Scientist: The target is a DUF1579 family protein from a Planctomycetota bacterium, possibly a single domain. Its site spans strands and loops, mixing methionines and other nonpolar residues with aspartates.

Target sequence: MAENTPGPPPPSEHHQRLHDKVGVWDVDCRYFMDPGGDPIAAAGTDEVEALGAFWTTARFRCQVMGNTISGLATTGYDPVRGKYIGTWQDSATPYFYYFEGDMDEDGALVMVGENVDPMSGQLATYRSVERCDGDTRSLELFIEVAPGREVQILEYRYKRAAR

The starting helical minibinder, of 87 residues: MSEIEELEKEFEEVDEEYEALMKLDDRESPRFARFRMFKRMVKQAIKQYKENGDDNDEEILEAYKQFKKVARKAIKRRKERLERRRR

Co-folded model of the target and the binder:
């Protein structure tokens, strides 16, 4: 029998991958006010830090439509369930967002969550697709508007900030 | 009339037109929620400017200009869609 120490397991390669996005990022934020139409463009920053070996935390800020929007994200990997996990809170809503998912065959992190749509007040299915490739990242967010039908509500394009 | 007040009046006219079109097209209700969110953000920025005498009027004008551009394109797309349905 392999020797097991009481407590959590050591970090896996899944946890190590999360740290690829550690750093400071300039963000080109695109919000789809009218899905299928031209987005509203805004500029933001995202500051990502390691929280030990198992998590990242991110502090997001964006100036959009004359307002400052701030957000906090966490990302992890649950080895018991075999899922990537994440949370989001922002200054524009009083809701807690939870996502879980997997890496797809192309290496994108695809996460899904049942979260409140702030405009309807009803639960909706959100799906995010995140990529990280060296000095760039991207995030696309979709919301289900009818069974089997989604619309994109935002896209972030990140570039690692010069230091 | 100040430049902000003129833009606010124009905003109200565009907003009324868009809302009237949305009442005719119930299939767009979930998409309309996104439009209302951004409309609320612009109104909030204008309100803060009026209450505080803020020196950020260029940011407010730019936010309003961007909203108006997107709203007018959305109105055009809705009118074209409704015309195709009537055929």
């Amino acid at each position: 029998m392999a020797e097991n120490t009481p407590g959590p397991p050591p970090p896996s390669e899944h946890h190590q991958r999360l740290h690829d996005k550690v750093g400071v990022w300039d963000v080109d934020c695109r919000y789809f006010m009218d899905p299928g139409g031209d987005p509203i463009a805004a500029a933001g920053t995202d500051e990502v830090e390691a929280l030990g070996a198992f998590w990242t935390t991110a502090r997001f800020r964006c100036q959009v439509m004359g307002n400052t929007i701030s957000g906090l994200a966490t990302t992890g990997y649950d080895p018991v369930r075999g899922k990537y996990i994440g949370t989001w809170q922002d200054s524009a809503t009083p809701y807690f967002y939870y996502f879980e998912g997997d890496m797809d065959e192309d290496g994108a992190l695809v996460m899904v969550g049942e979260n409140v749509d702030p405009m309807s007040g009803q639960l909706a299915t959100y799906r995010s697709v995140e990529r990280c490739d060296g000095d760039t990242r991207s995030l696309e967010l979709f919301i289900e508007v009818a069974p089997g039908r989604e619309v994109q509500i935002l896209e972030y394009r990140y570039k690692r900030a010069a230091r | 009339m100040s430049e902000i007040e003129e833009l606010e009046k124009e905003f109200e006219e565009v907003d009324e037109e868009y809302e009237a079109l949305m009442k005719l097209d119930d299939r767009e209700s979930p998409r309309f929620a996104r439009f209302r969110m951004f409309k609320r953000m612009v109104k909030q920025a204008i309100k803060q400017y009026k209450e505080n005498g803020d020196d950020n009027d260029e940011e407010i004008l730019e936010a309003y200009k961007q909203f108006k551009k997107v709203a007018r394109k959305a109105i055009k797309r809705r009118k074209e869609r409704l015309e195709r349905r009537r055929r």

Colleague: All structures and outcomes here are computed rather than measured, with binding changes reflecting how a structure prediction model rates each variant's interface.

Scientist: Binder Met37, in helix 2, rests against target Met119. What does Met37→Asn do?

Colleague: Predicted affinity is about unchanged, so the starting design remains the running best. Asparagine still touches Met119, suggesting that this contact doesn't need a long nonpolar side chain.

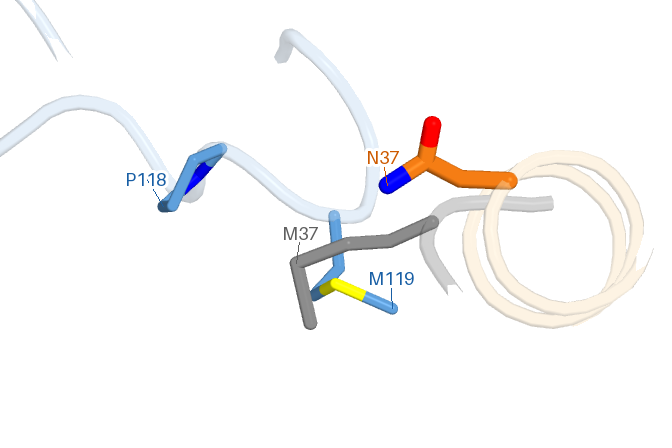
Binder Met37→Asn beside target Pro118 and Met119, with the old side chain gray, the new one orange and target residues blue. These views use one predicted model apiece and draw its polar contacts as dashes; the text counts only contacts that most of the models share.

Scientist: Binder Arg34 forms a salt bridge with target Asp117 and touches Met33 and Ile153, while binder Ala45 meets target Gly66. What about Arg34→Tyr with Ala45→Gln, both in helix 2?

Colleague: The pair underperforms in silico and is dropped. The variant has no reliable placement on the target, so its contacts are unknown. Lost charge or crowding at Gly66 could be responsible.

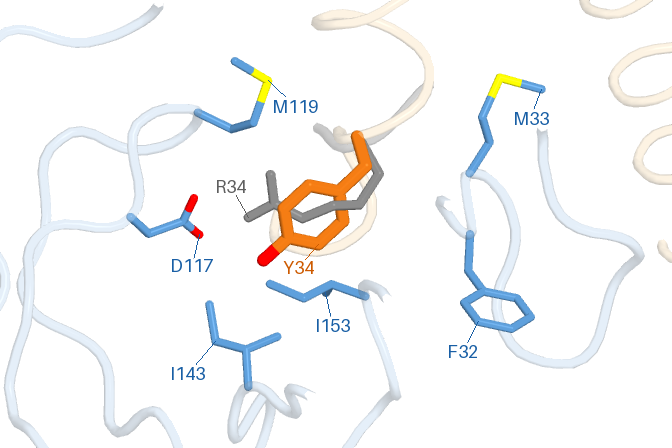
Binder Arg34→Tyr near target Met33, Asp117 and Ile153.

Scientist: Suppose Met37→Asn, beside target Met119, comes with Phe38→Trp and Arg78→Tyr. Binder Phe38 touches target Tyr31 and Met33, and binder Arg78, in helix 3, pairs with target Asp34.

Colleague: Predicted affinity is higher, and all three enter the running best. The binder shifts: Trp38 lies against target Met33, Asp34 and Ile40, Asn37 keeps its contact, and Tyr78 has no lasting partner. The larger ring may suit this mostly nonpolar patch, but its contribution isn't isolated.

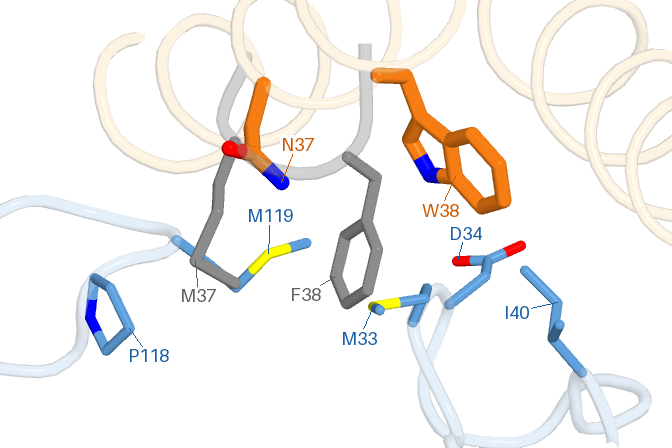
Binder Phe38→Trp and Met37→Asn near target Met33, Asp34, Ile40 and Met119, with the old binder overlaid on the new pose.

Scientist: Binder Arg77, in helix 3, makes a salt bridge to target Asp34. How does Arg77→Gln fare?

Colleague: It is predicted to impair binding severely, so arginine stays. No dependable pose emerges, but a neutral amide cannot form that salt bridge, which may explain the loss.

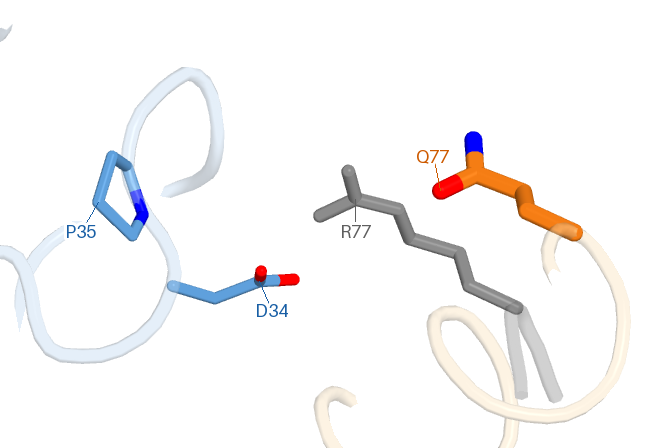
Binder Arg77→Gln, overlaid on the earlier pose, near target Asp34 and Pro35.

Scientist: And Arg77→Lys, which keeps the positive charge facing target Asp34?

Colleague: Predicted affinity is far lower here too, with no settled pose, and lysine is dropped. Charge alone seems insufficient; arginine's reach and its branched, hydrogen-bonding tip probably matter.

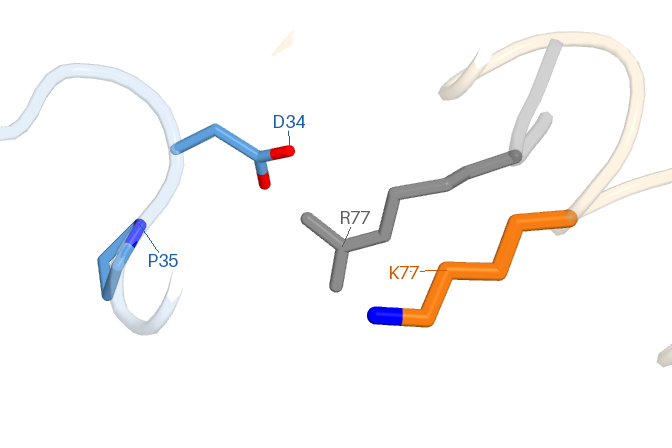
Binder Arg77→Lys, overlaid on the earlier pose, near target Asp34 and Pro35.

Scientist: What of Arg34→Thr, Gln44→Asn and Ala74→Glu together? In the running best, Arg34 contacts target Asp117 and Met119, Gln44 has no consistent partner, and Ala74 touches target Asp34.

Colleague: That combination is computed to be strongly unfavorable and is set aside. Its placement is uncertain. Threonine cannot keep the salt bridge to Asp117, and glutamate could repel Asp34, so either might contribute.

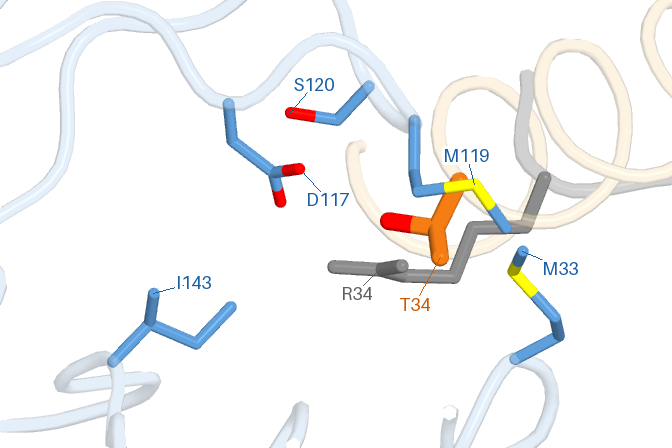
Binder Arg34→Thr, overlaid on the earlier pose, near target Asp117 and Met119.

Scientist: Binder Trp38 covers target Met33, Asp34 and Ile40. Binder Gln66, in helix 3, touches target Ile40 and hydrogen-bonds to the backbone of Ala41. What happens with Trp38→Phe plus Gln66→Glu?

Colleague: The pair is predicted to destabilize the complex and isn't kept. There are no trustworthy contacts to inspect. Glutamate lacks glutamine's hydrogen-bond donor, which might matter, but the ring changes too.

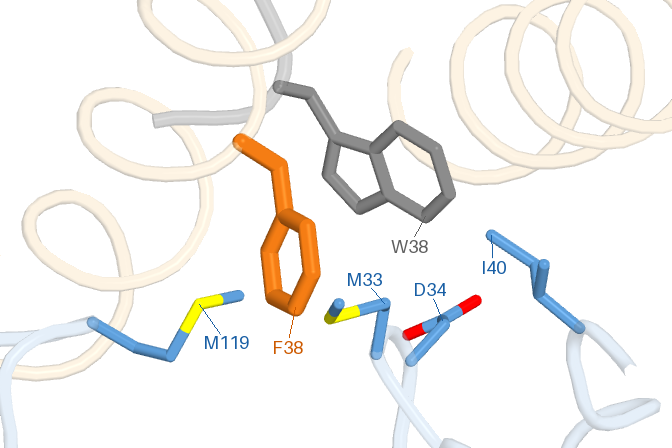
Binder Trp38→Phe, overlaid on the earlier pose, near target Met33, Asp34 and Ile40.

Scientist: Binder Phe67, also in helix 3, sits against target Ile40 and Met65. What about Phe67→Ala?

Colleague: Predicted affinity is much lower, so phenylalanine stays. The pose is unresolved, but a methyl group would probably leave a gap where the ring meets those nonpolar side chains.

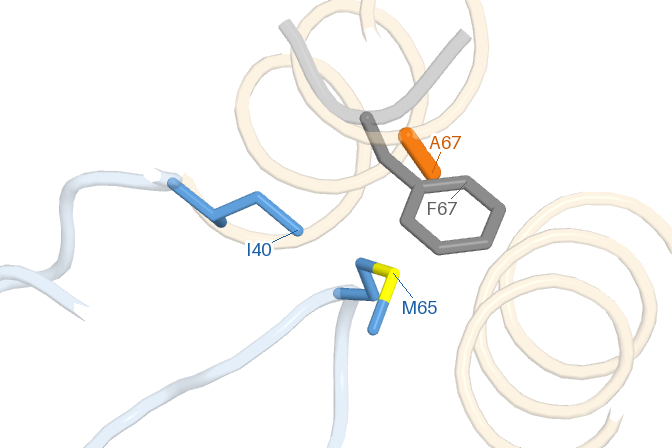
Binder Phe67→Ala, overlaid on the earlier pose, near target Ile40 and Met65.

Scientist: In helix 2, binder Gln48 touches target Asn67. How does Gln48→Leu compare?

Colleague: It underperforms badly in silico, has no reliable pose and is dropped. A polar amide may suit Asn67 better than leucine does, though the known contact doesn't explain so large a loss.

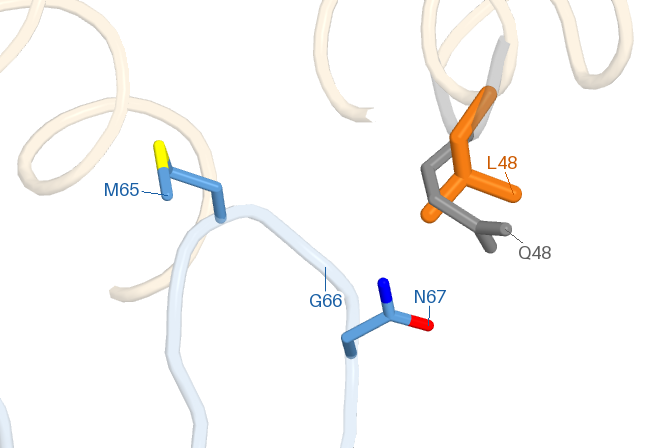
Binder Gln48→Leu, overlaid on the earlier pose, near target Gly66 and Asn67.

Scientist: Take Trp38→Phe with Gln48→Glu, changing the ring on target Met33, Asp34 and Ile40 and the amide beside target Asn67.

Colleague: Together they are predicted to impair binding, and the running best stands. With no clear pose, the cause is open. Placing a charge beside Asn67 is one possibility.

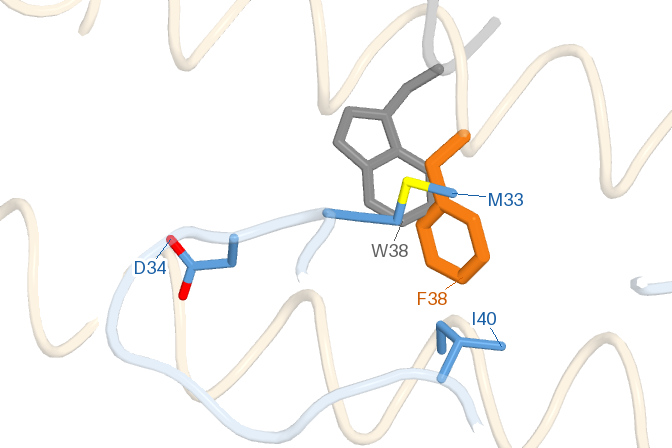
Binder Trp38→Phe near target Met33, Asp34 and Ile40.

Scientist: What does Arg34→Trp do alone, replacing the binder's partner for target Asp117 and Met119?

Colleague: It is computed to be highly unfavorable, so Arg34 remains. The variant can't be placed with confidence. A bulky neutral ring probably cannot substitute for a flexible, positive side chain here.

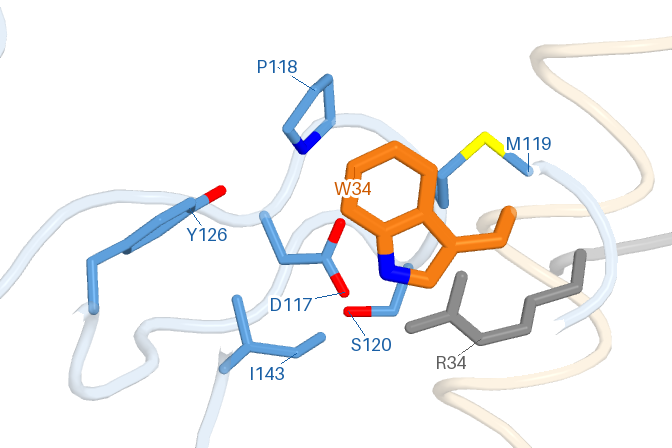
Binder Arg34→Trp, overlaid on the earlier pose, near target Asp117, Met119 and Tyr126.

Scientist: In helix 3, binder Lys73 and Arg77 form salt bridges with target Asp38 and Asp34, respectively. What about Lys73→Tyr with Arg77→Asn?

Colleague: Predicted affinity is far lower, and neither is kept. The new contacts are unknown, but removing both charges from beside this acidic loop is a plausible cause. Since other Arg77 substitutions are costly alone, Lys73's share is unclear.

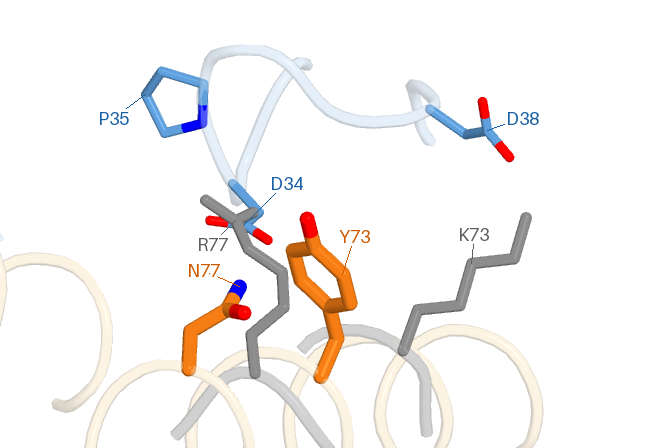
Binder Arg77→Asn and Lys73→Tyr, overlaid on the earlier pose, near target Asp34 and Asp38.

Scientist: Binder Ser2, in helix 1, makes no persistent target contact, while Gln48 meets target Asn67. How do Ser2→Thr and Gln48→Glu fare?

Colleague: This variant underperforms in silico and is dropped, its pose uncertain. Both variants carrying Glu48 lose ground, as does the one with Leu48, which suggests a preference for the neutral amide, although glutamate isn't tested alone.

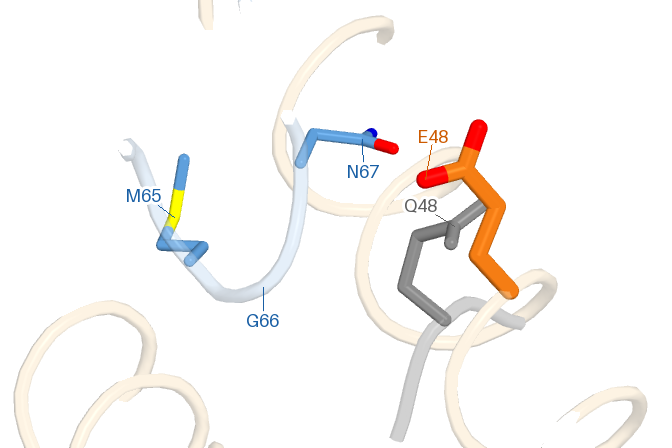
Binder Gln48→Glu, overlaid on the earlier pose, near target Gly66 and Asn67.

Scientist: Consider Arg34→Gln, Phe67→Tyr and Arg77→Ser. On the target, the first position contacts Asp117 and Met119, the second Ile40 and Met65, and the third Asp34.

Colleague: They are predicted to destabilize the complex greatly, and none carries forward. No convincing pose appears. Both arginines lose their charge and a hydroxyl is added at a nonpolar contact; any of these could contribute.

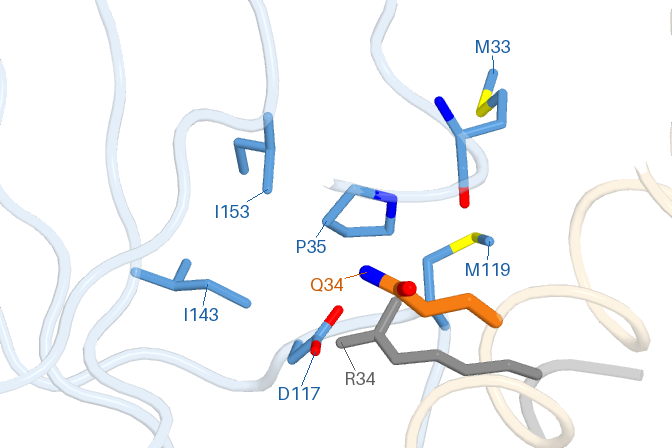
Binder Arg34→Gln, overlaid on the earlier pose, near target Asp117, Met119 and Ile153.

Scientist: Binder Pro30, in helix 2, has no stable target contact in the running best. What does Pro30→Phe do?

Colleague: It is predicted to improve binding and joins the running best. The ring reaches target Pro35, Val145 and Val151, probably burying nonpolar surface that proline leaves uncovered. Binder Arg31 also gains a salt bridge to target Asp34 and a hydrogen bond to the backbone of Pro35, while binder Phe35 meets target Met33.

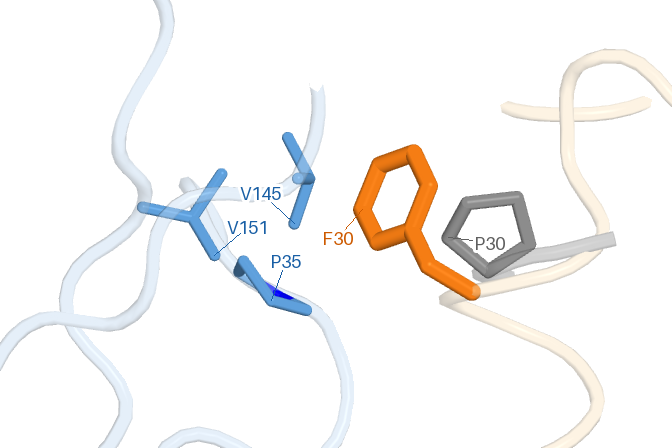
Binder Pro30→Phe near target Pro35, Val145 and Val151, with the old binder overlaid on the new pose.

Scientist: Binder Trp38 now touches target Tyr31, Met33, Ile40 and Val64, and binder Glu12, in helix 1, has no regular target partner. What about Glu12→Asp with Trp38→Phe?

Colleague: Predicted affinity is much higher, making this the running best. Phe38 keeps target Tyr31, Met33 and Ile40, and binder Arg34 gains a hydrogen bond to the backbone of target Phe32. The smaller ring may fit better with Phe30 present, or its earlier losses may come from the accompanying glutamates. Neither substitution is isolated, so Asp12 could also contribute.

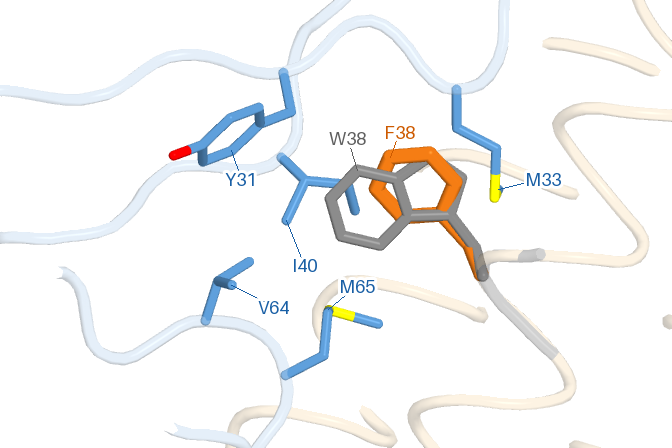
Binder Trp38→Phe near target Tyr31, Met33, Ile40 and Val64.

Scientist: Which design is best overall?

Colleague: That one, which far outperforms the start in silico. It carries Glu12→Asp, Pro30→Phe, Met37→Asn and Arg78→Tyr, with position 38 back to phenylalanine, and its interface is confidently predicted.

Its sequence: MSEIEELEKEFDEVDEEYEALMKLDDRESFRFARFRNFKRMVKQAIKQYKENGDDNDEEILEAYKQFKKVARKAIKRYKERLERRRR

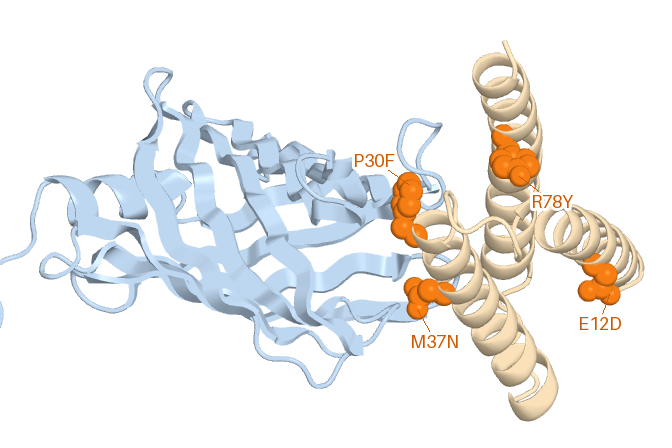
The whole final complex, with the target pale blue, the binder pale orange and side chains that differ from the start as orange spheres.

Scientist: So what does this target want from a binder?

Colleague: The predictions favor a nonpolar face on helices 2 and 3. Binder Phe30 covers target Pro35, Val145 and Val151, while binder Phe38 and Phe67 cover the patch around target Met33, Ile40 and Met65. Single substitutions support the rings at 30 and 67. Binder Met41, Val42 and Val70 complete the face but are untested.

Around it, they favor arginine at binder position 77, facing target Asp34, and at position 34, which in the best design hydrogen-bonds to the target backbone at Phe32 and Ile153 rather than pairing with Asp117. Glutamine is preferred at 48, with weaker evidence for keeping binder Gln66 and Lys73. They argue against replacing either arginine, even with lysine at 77, shrinking Phe67 to alanine or putting leucine at 48, and less firmly against glutamate at 48, 66 or 74.